Researcher: The target is a peanut (Arachis hypogaea) No apical meristem-associated C-terminal domain-containing protein, possibly just one domain of it: MSEDFSERKSSVVKKLSLMEDIKNVREKELMDREKEREMDMQILNADTSTMSEKRRALHEIACEKIIAKWFT

The starting binder is a nanobody, numbered sequentially rather than by an antibody scheme: QVQLQESGGGLVQAGGSLRLSCAASERLSNILGVGWFRQAPGREREFLAQIFKPYGLKYYAESVKDRTTISRDNAKNTVYLEMNNLNADDTGIYFCAASDGLSRRRSDEFAYWGQGTQVTVSS

Modelled complex:
Amino acid sequence: MSEDFSERKSSVVKKLSLMEDIKNVREKELMDREKEREMDMQILNADTSTMSEKRRALHEIACEKIIAKWFT
Amino acid sequence: QVQLQESGGGLVQAGGSLRLSCAASERLSNILGVGWFRQAPGREREFLAQIFKPYGLKYYAESVKDRTTISRDNAKNTVYLEMNNLNADDTGIYFCAASDGLSRRRSDEFAYWGQGTQVTVSS
């Protein structure tokens, strides 16, 4: 009798813990996505006047890939 | 705050072309990109094209890519939209919009909007 009630409570606690874990994973994914967006925005807004020709060529390729990632 | 003003709308014959201007009241130095949208009566705003600050990189909606050109004149703080081979479905209000972030094809991600200019395509 008491073990049966304890098993039911344990199952409920495990289900609630799983639901909280799923919520936490989704929240982290959203935070990681926003951090990635902010980093990409810094790349897009970089001051190109201080870059060498080689660095500007690489930077342009990076900008093209970022735009393709977020805008398609 | 940047203010945007569209011009160049009006009546155009089918098969003709439009050339719209989007003038900014201030320097666009903090604006990642300028885009064009249009809205036909009873429909949601439709993305057409966007030009980005770095390198003048551009993105076009697939439905209009073959007949549309977006361009920028940094000295005049002005962005242009040209569209050729117009038809009645191109009738609507054309808006320019500006973004200070990674805004995209969705209108809710643009921070600054012009008042719009009417384009009417007649047969």

Where does it sit?

Modeller: On a helical surface running from target R37 to about F71, with hydrophobic M41, L44, I67, W70 and F71 alongside polar N45, H59 and E60. All three binder CDR loops reach it. Every structure and binding effect here is computed, not measured.

Researcher: What does L102Y do in the binder's CDR3?

Modeller: It is predicted to strengthen binding, and becomes the parent sequence. Leucine touches target R37, M41, L44, W70 and F71, with a backbone hydrogen bond to R37. Tyrosine keeps only the packing against R37 and W70. However, binder L32 and F52 now reach target W70, and binder R104 no longer sits near the like charge of target R37, so the gain may come from the neighbours resettling.

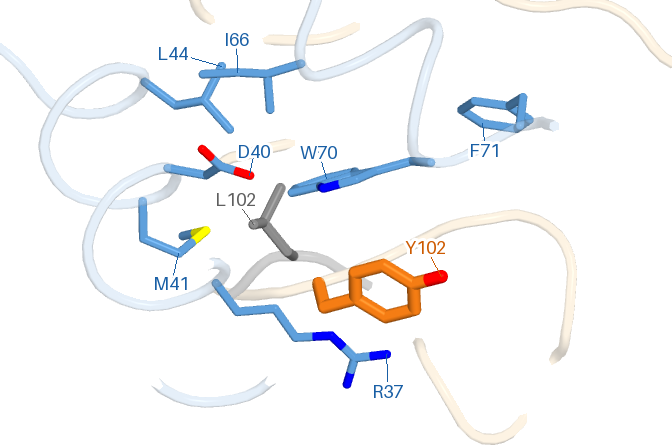
L102Y near target R37 and W70, with the old side chain gray, the new one orange and target residues blue. The close-ups each come from a single predicted structure, whose polar contacts are dashed; the description keeps to bonds found in a majority of the models.

Researcher: And Y55L+Y59F in CDR2?

Modeller: This variant is expected to be a much weaker binder, with no reliable placement on the target. In the parent, Y55 hydrogen-bonds to target H59 and the R56 backbone, while Y59 rests on target F71. Leucine cannot make those side-chain bonds, a plausible cause, although the pair doesn't isolate it.

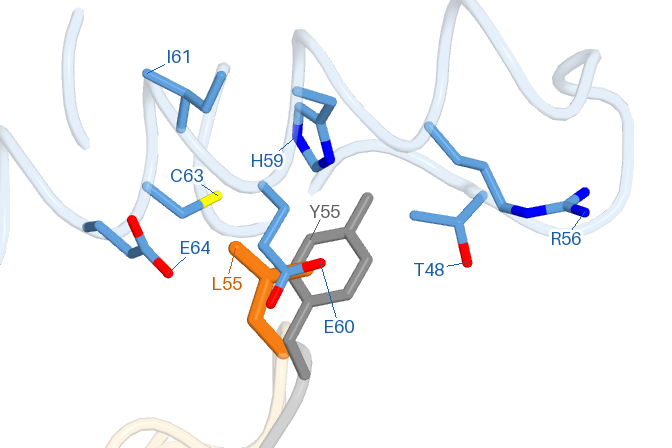
Y55L overlaid on the parent's pose, near target R56, H59 and E60.

Researcher: What about E109Y in CDR3?

Modeller: Predicted binding is essentially unchanged, so it isn't kept. Neither glutamate nor tyrosine makes a lasting contact with the target.

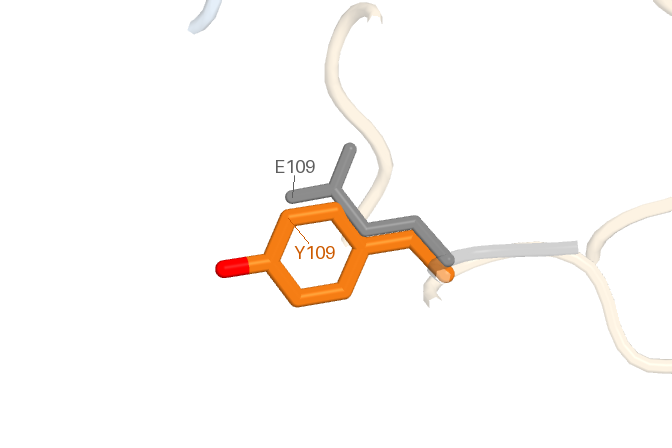
E109Y, with no target residue close enough to draw.

Researcher: And combined in CDR3, as R104G+E109Y?

Modeller: The predicted effect is positive, and both mutations enter the parent sequence. R104 gives up its packing and hydrogen bond to target W70, and glycine only grazes W70 and F71. Meanwhile, binder S103 gains target W70 and framework F47 gains target F71. Position 109 still stays clear. Since E109Y alone was neutral, R104G probably drives this, perhaps by letting the loop settle around the target's rings.

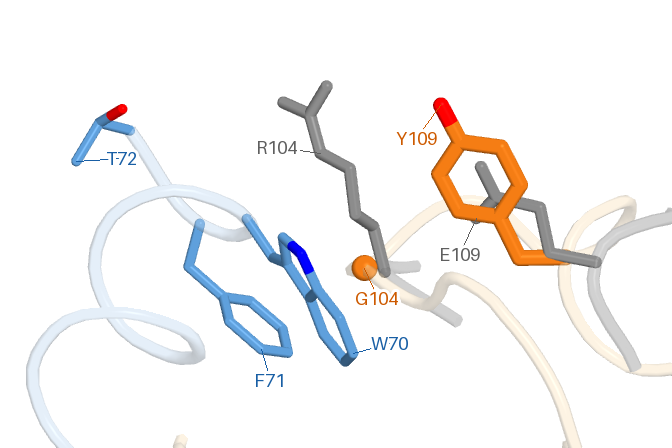
R104G+E109Y, with target W70, F71 and T72.

Researcher: How does P54Q+Y55K fare in CDR2?

Modeller: It is predicted to destabilize the complex severely, leaving no trustworthy pose. P54 normally lies against target L44 and C63, and Y55 lies along target T48, R56, H59 and E60. Replacing a rigid proline and a flat ring with flexible polar chains may undo both loop shape and fit.

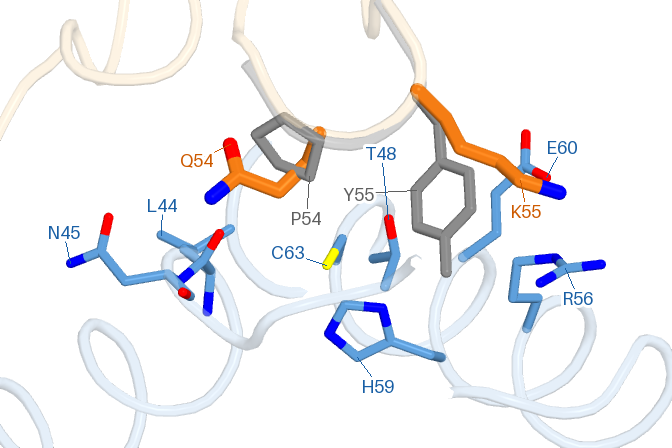
P54Q+Y55K overlaid on the parent's pose, near target L44, H59 and C63.

Researcher: What of L32F+P54L, spanning CDR1 and CDR2?

Modeller: The variant is predicted to bind more weakly. L32 touches target M41, L44 and W70, whereas phenylalanine retains only W70. Leucine at 54 keeps target L44 but loses C63, and binder K53 loses its hydrogen bond to target N45. Larger side chains apparently fit less well, though either could be responsible.

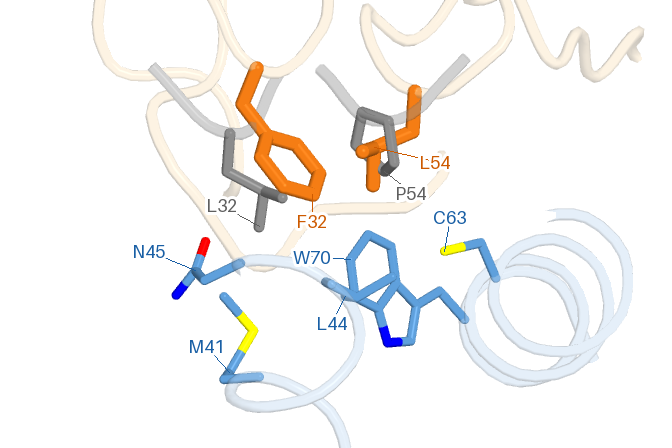
L32F+P54L, with target M41, L44, C63 and W70.

Researcher: Does Y59M in CDR2 change anything?

Modeller: The predicted effect is neutral, and the parent stays. Methionine keeps tyrosine's contact with target F71 and adds I67, so a flexible hydrophobic chain seems an adequate substitute for the ring.

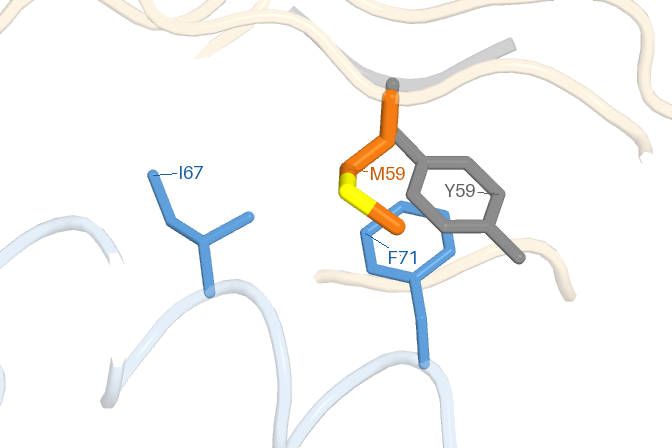
Y59M beside target I67 and F71.

Researcher: And F52L, in the same loop?

Modeller: That is predicted to weaken binding greatly. Phenylalanine bridges target I67, W70 and F71, but leucine reaches only I67. Binder R105 also loses its hydrogen bond to the target F71 backbone. Being hydrophobic appears insufficient here without the ring's size and flat face.

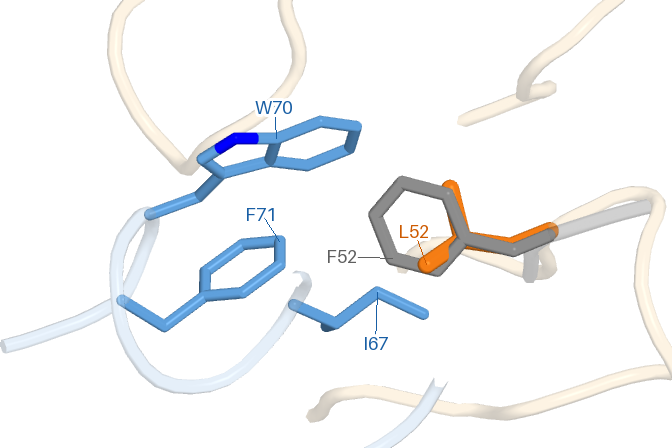
F52L, with target I67, W70 and F71.

Researcher: What about Y59F alone?

Modeller: It is expected to bind about as well as the parent, and isn't adopted. Both rings rest on target F71, so the hydroxyl looks dispensable. That points to Y55L in the earlier Y55L+Y59F result, although the parent has changed since.

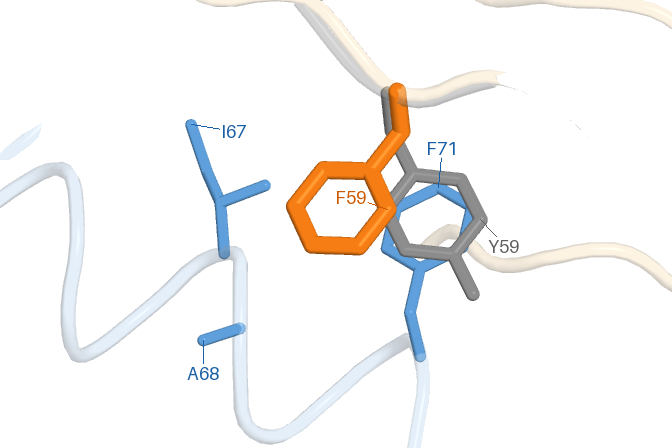
Y59F near target I67, A68 and F71.

Researcher: How about L32I+F52Y?

Modeller: The predicted effect is negative. Isoleucine at 32 keeps target M41 and L44 but loses W70. Tyrosine at 52 preserves the contacts with target I67, W70 and F71, yet brings a hydroxyl into a hydrophobic patch. The cost could lie with either mutation.

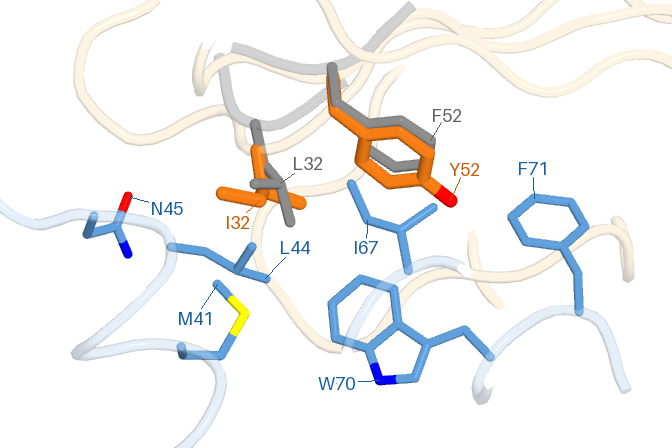
L32I+F52Y, with target M41, L44, I67, W70 and F71.

Researcher: What does S103G do in CDR3?

Modeller: Predicted binding hardly moves, and serine stays. It lies against target W70, which glycine merely brushes, so that contact seems to contribute little.

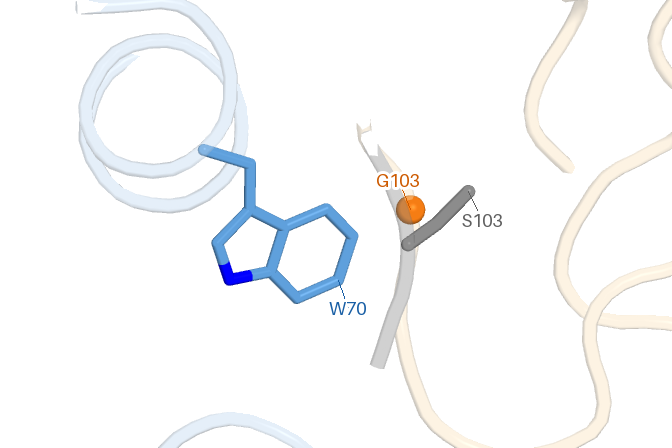
S103G beside target W70.

Researcher: And L32Y+L57M, in CDR1 and CDR2?

Modeller: This variant is expected to be a weaker binder. Tyrosine at 32 abandons target M41, L44 and W70 and only skims N45. Methionine at 57 keeps leucine's contacts with target C63, E64 and I67, adding E60. Binder R105 loses its bond to target F71 too. The lost packing at 32 is the likelier cause, but isn't isolated.

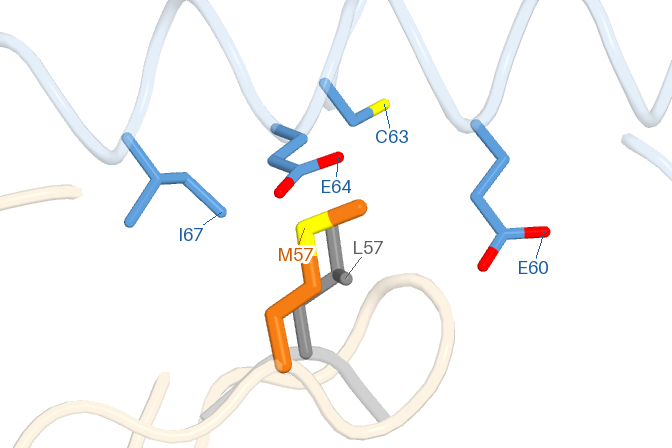
L57M, with target E60, C63, E64 and I67.

Researcher: What happens with Y55D+Y59V?

Modeller: It is predicted to bind far more weakly, and no dependable pose emerges. Aspartate is probably too short to reproduce Y55's hydrogen bonds, and would put negative charge near target E60. Valine at 59 may also fall short of target F71.

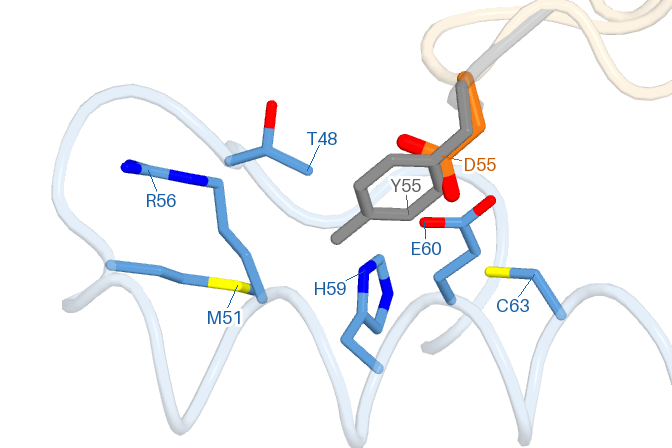
Y55D overlaid on the parent's pose, near target R56, H59 and E60.

Researcher: And D100L in CDR3?

Modeller: No real change in binding is predicted, so it isn't carried forward. Aspartate and leucine alike scarcely reach target M41, leaving the added hydrophobicity little to work with.

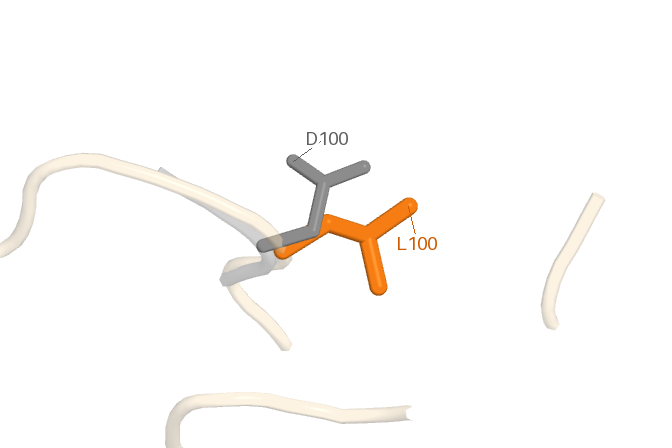
D100L, with no target residue near enough to show.

Researcher: How does F52P+Y55I come out?

Modeller: The predicted effect is strongly negative, with no credible docked arrangement. The pair removes both the ring against target I67, W70 and F71 and the tyrosine bonded to target R56 and H59. Proline may also distort CDR2.

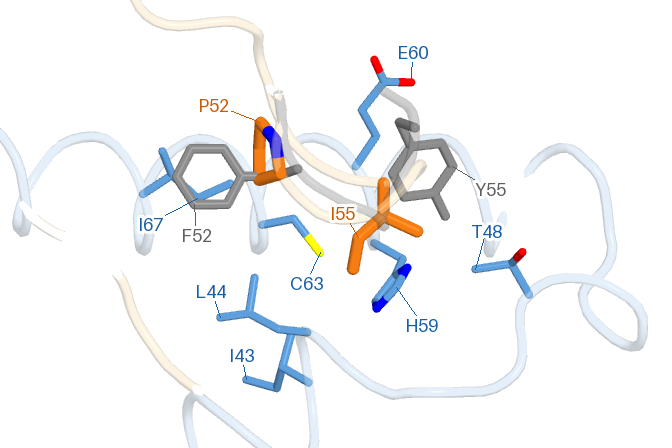
F52P+Y55I overlaid on the parent's pose, near target H59, E60 and I67.

Researcher: What about K53Y in CDR2?

Modeller: It is predicted to weaken binding. Lysine touches and hydrogen-bonds to target N45, while tyrosine finds no stable partner. A long, flexible donor seems better suited to reaching that amide.

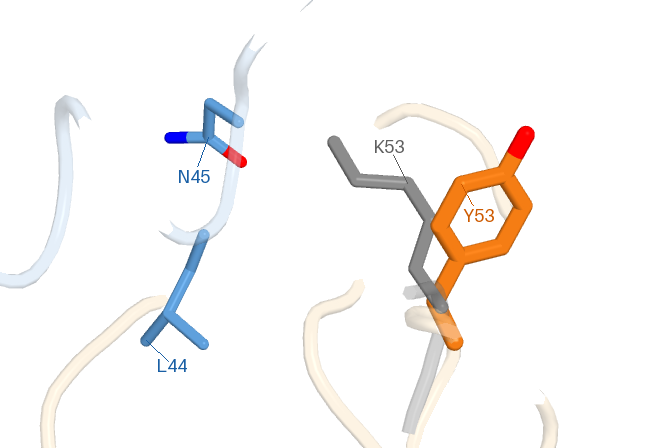
K53Y near target L44 and N45.

Researcher: And Y59W+S103Q?

Modeller: Predicted binding stays level, and the parent is retained. Tryptophan extends position 59's reach from target F71 to A68 and T72, and glutamine touches target W70 as serine does. The broader contact brings no evident benefit.

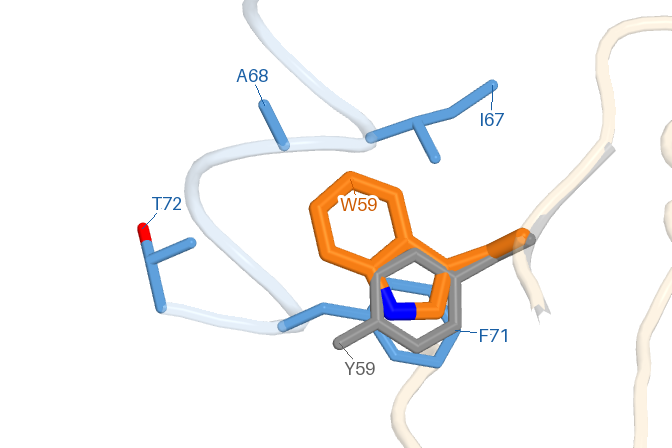
Y59W, with target I67, A68, F71 and T72.

Researcher: What does L57I+D100K do?

Modeller: It is predicted to stabilize the complex, and both mutations are kept. Isoleucine meets target C63, E64 and I67 just as leucine does, and lysine, like aspartate, hardly reaches target M41. Binder Q50 gains target F71, while binder K53 and S103 lose some packing. These contacts don't clearly explain the gain, and neither mutation can take sole credit.

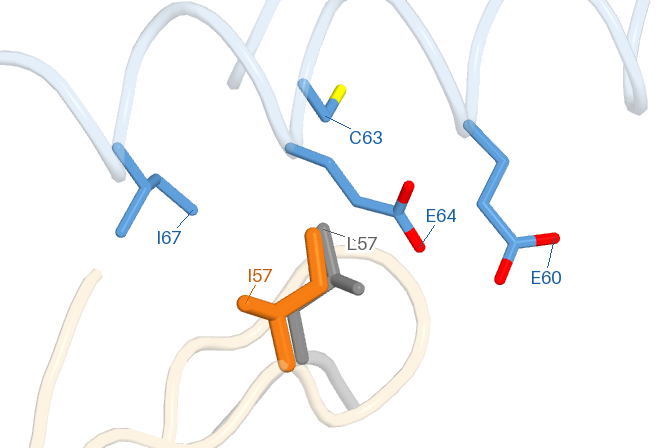
L57I, with target E60, C63, E64 and I67.

Researcher: Which design is best overall?

Modeller: The one carrying L57I+D100K+L102Y+R104G+E109Y, which has a confidently modelled interface and is predicted to bind much more tightly than the start: QVQLQESGGGLVQAGGSLRLSCAASERLSNILGVGWFRQAPGREREFLAQIFKPYGIKYYAESVKDRTTISRDNAKNTVYLEMNNLNADDTGIYFCAASKGYSGRRSDYFAYWGQGTQVTVSS

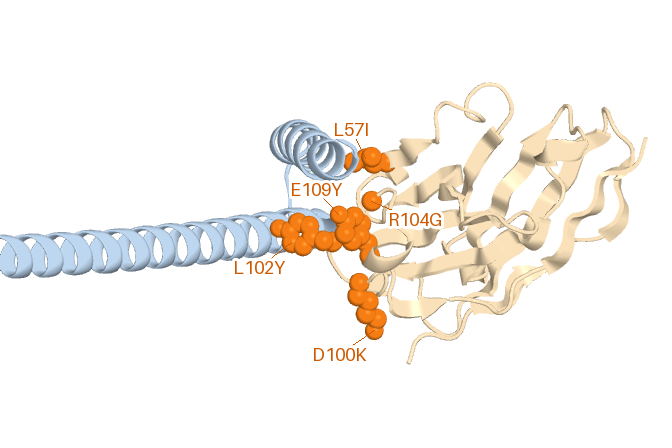
The final complex, target pale blue and binder pale orange, with side chains that differ from the start as orange spheres.

Researcher: So what does this target want from a binder?

Modeller: The predictions favor hydrophobic cover for target I67, W70 and F71, centred on binder F52 and supported by F47, Y59 and Y102, with R105 bonding to the target F71 backbone. They favor Y55 for hydrogen bonds to target R56 and H59, and K53 for target N45. Leucine at 32 suits target M41, L44 and W70, while P54 and an aliphatic residue at 57 cover target C63. In CDR3, tyrosine is preferred over leucine at 102, and probably glycine over arginine at 104. Binder position 59 tolerates several large hydrophobic side chains, and 100, 103 and 109 look permissive.

The predictions argue against shrinking F52 or putting tyrosine at 53. They also discourage replacing L32, P54 or especially Y55, though those changes only appear in pairs: every variant without Y55 loses its modelled pose.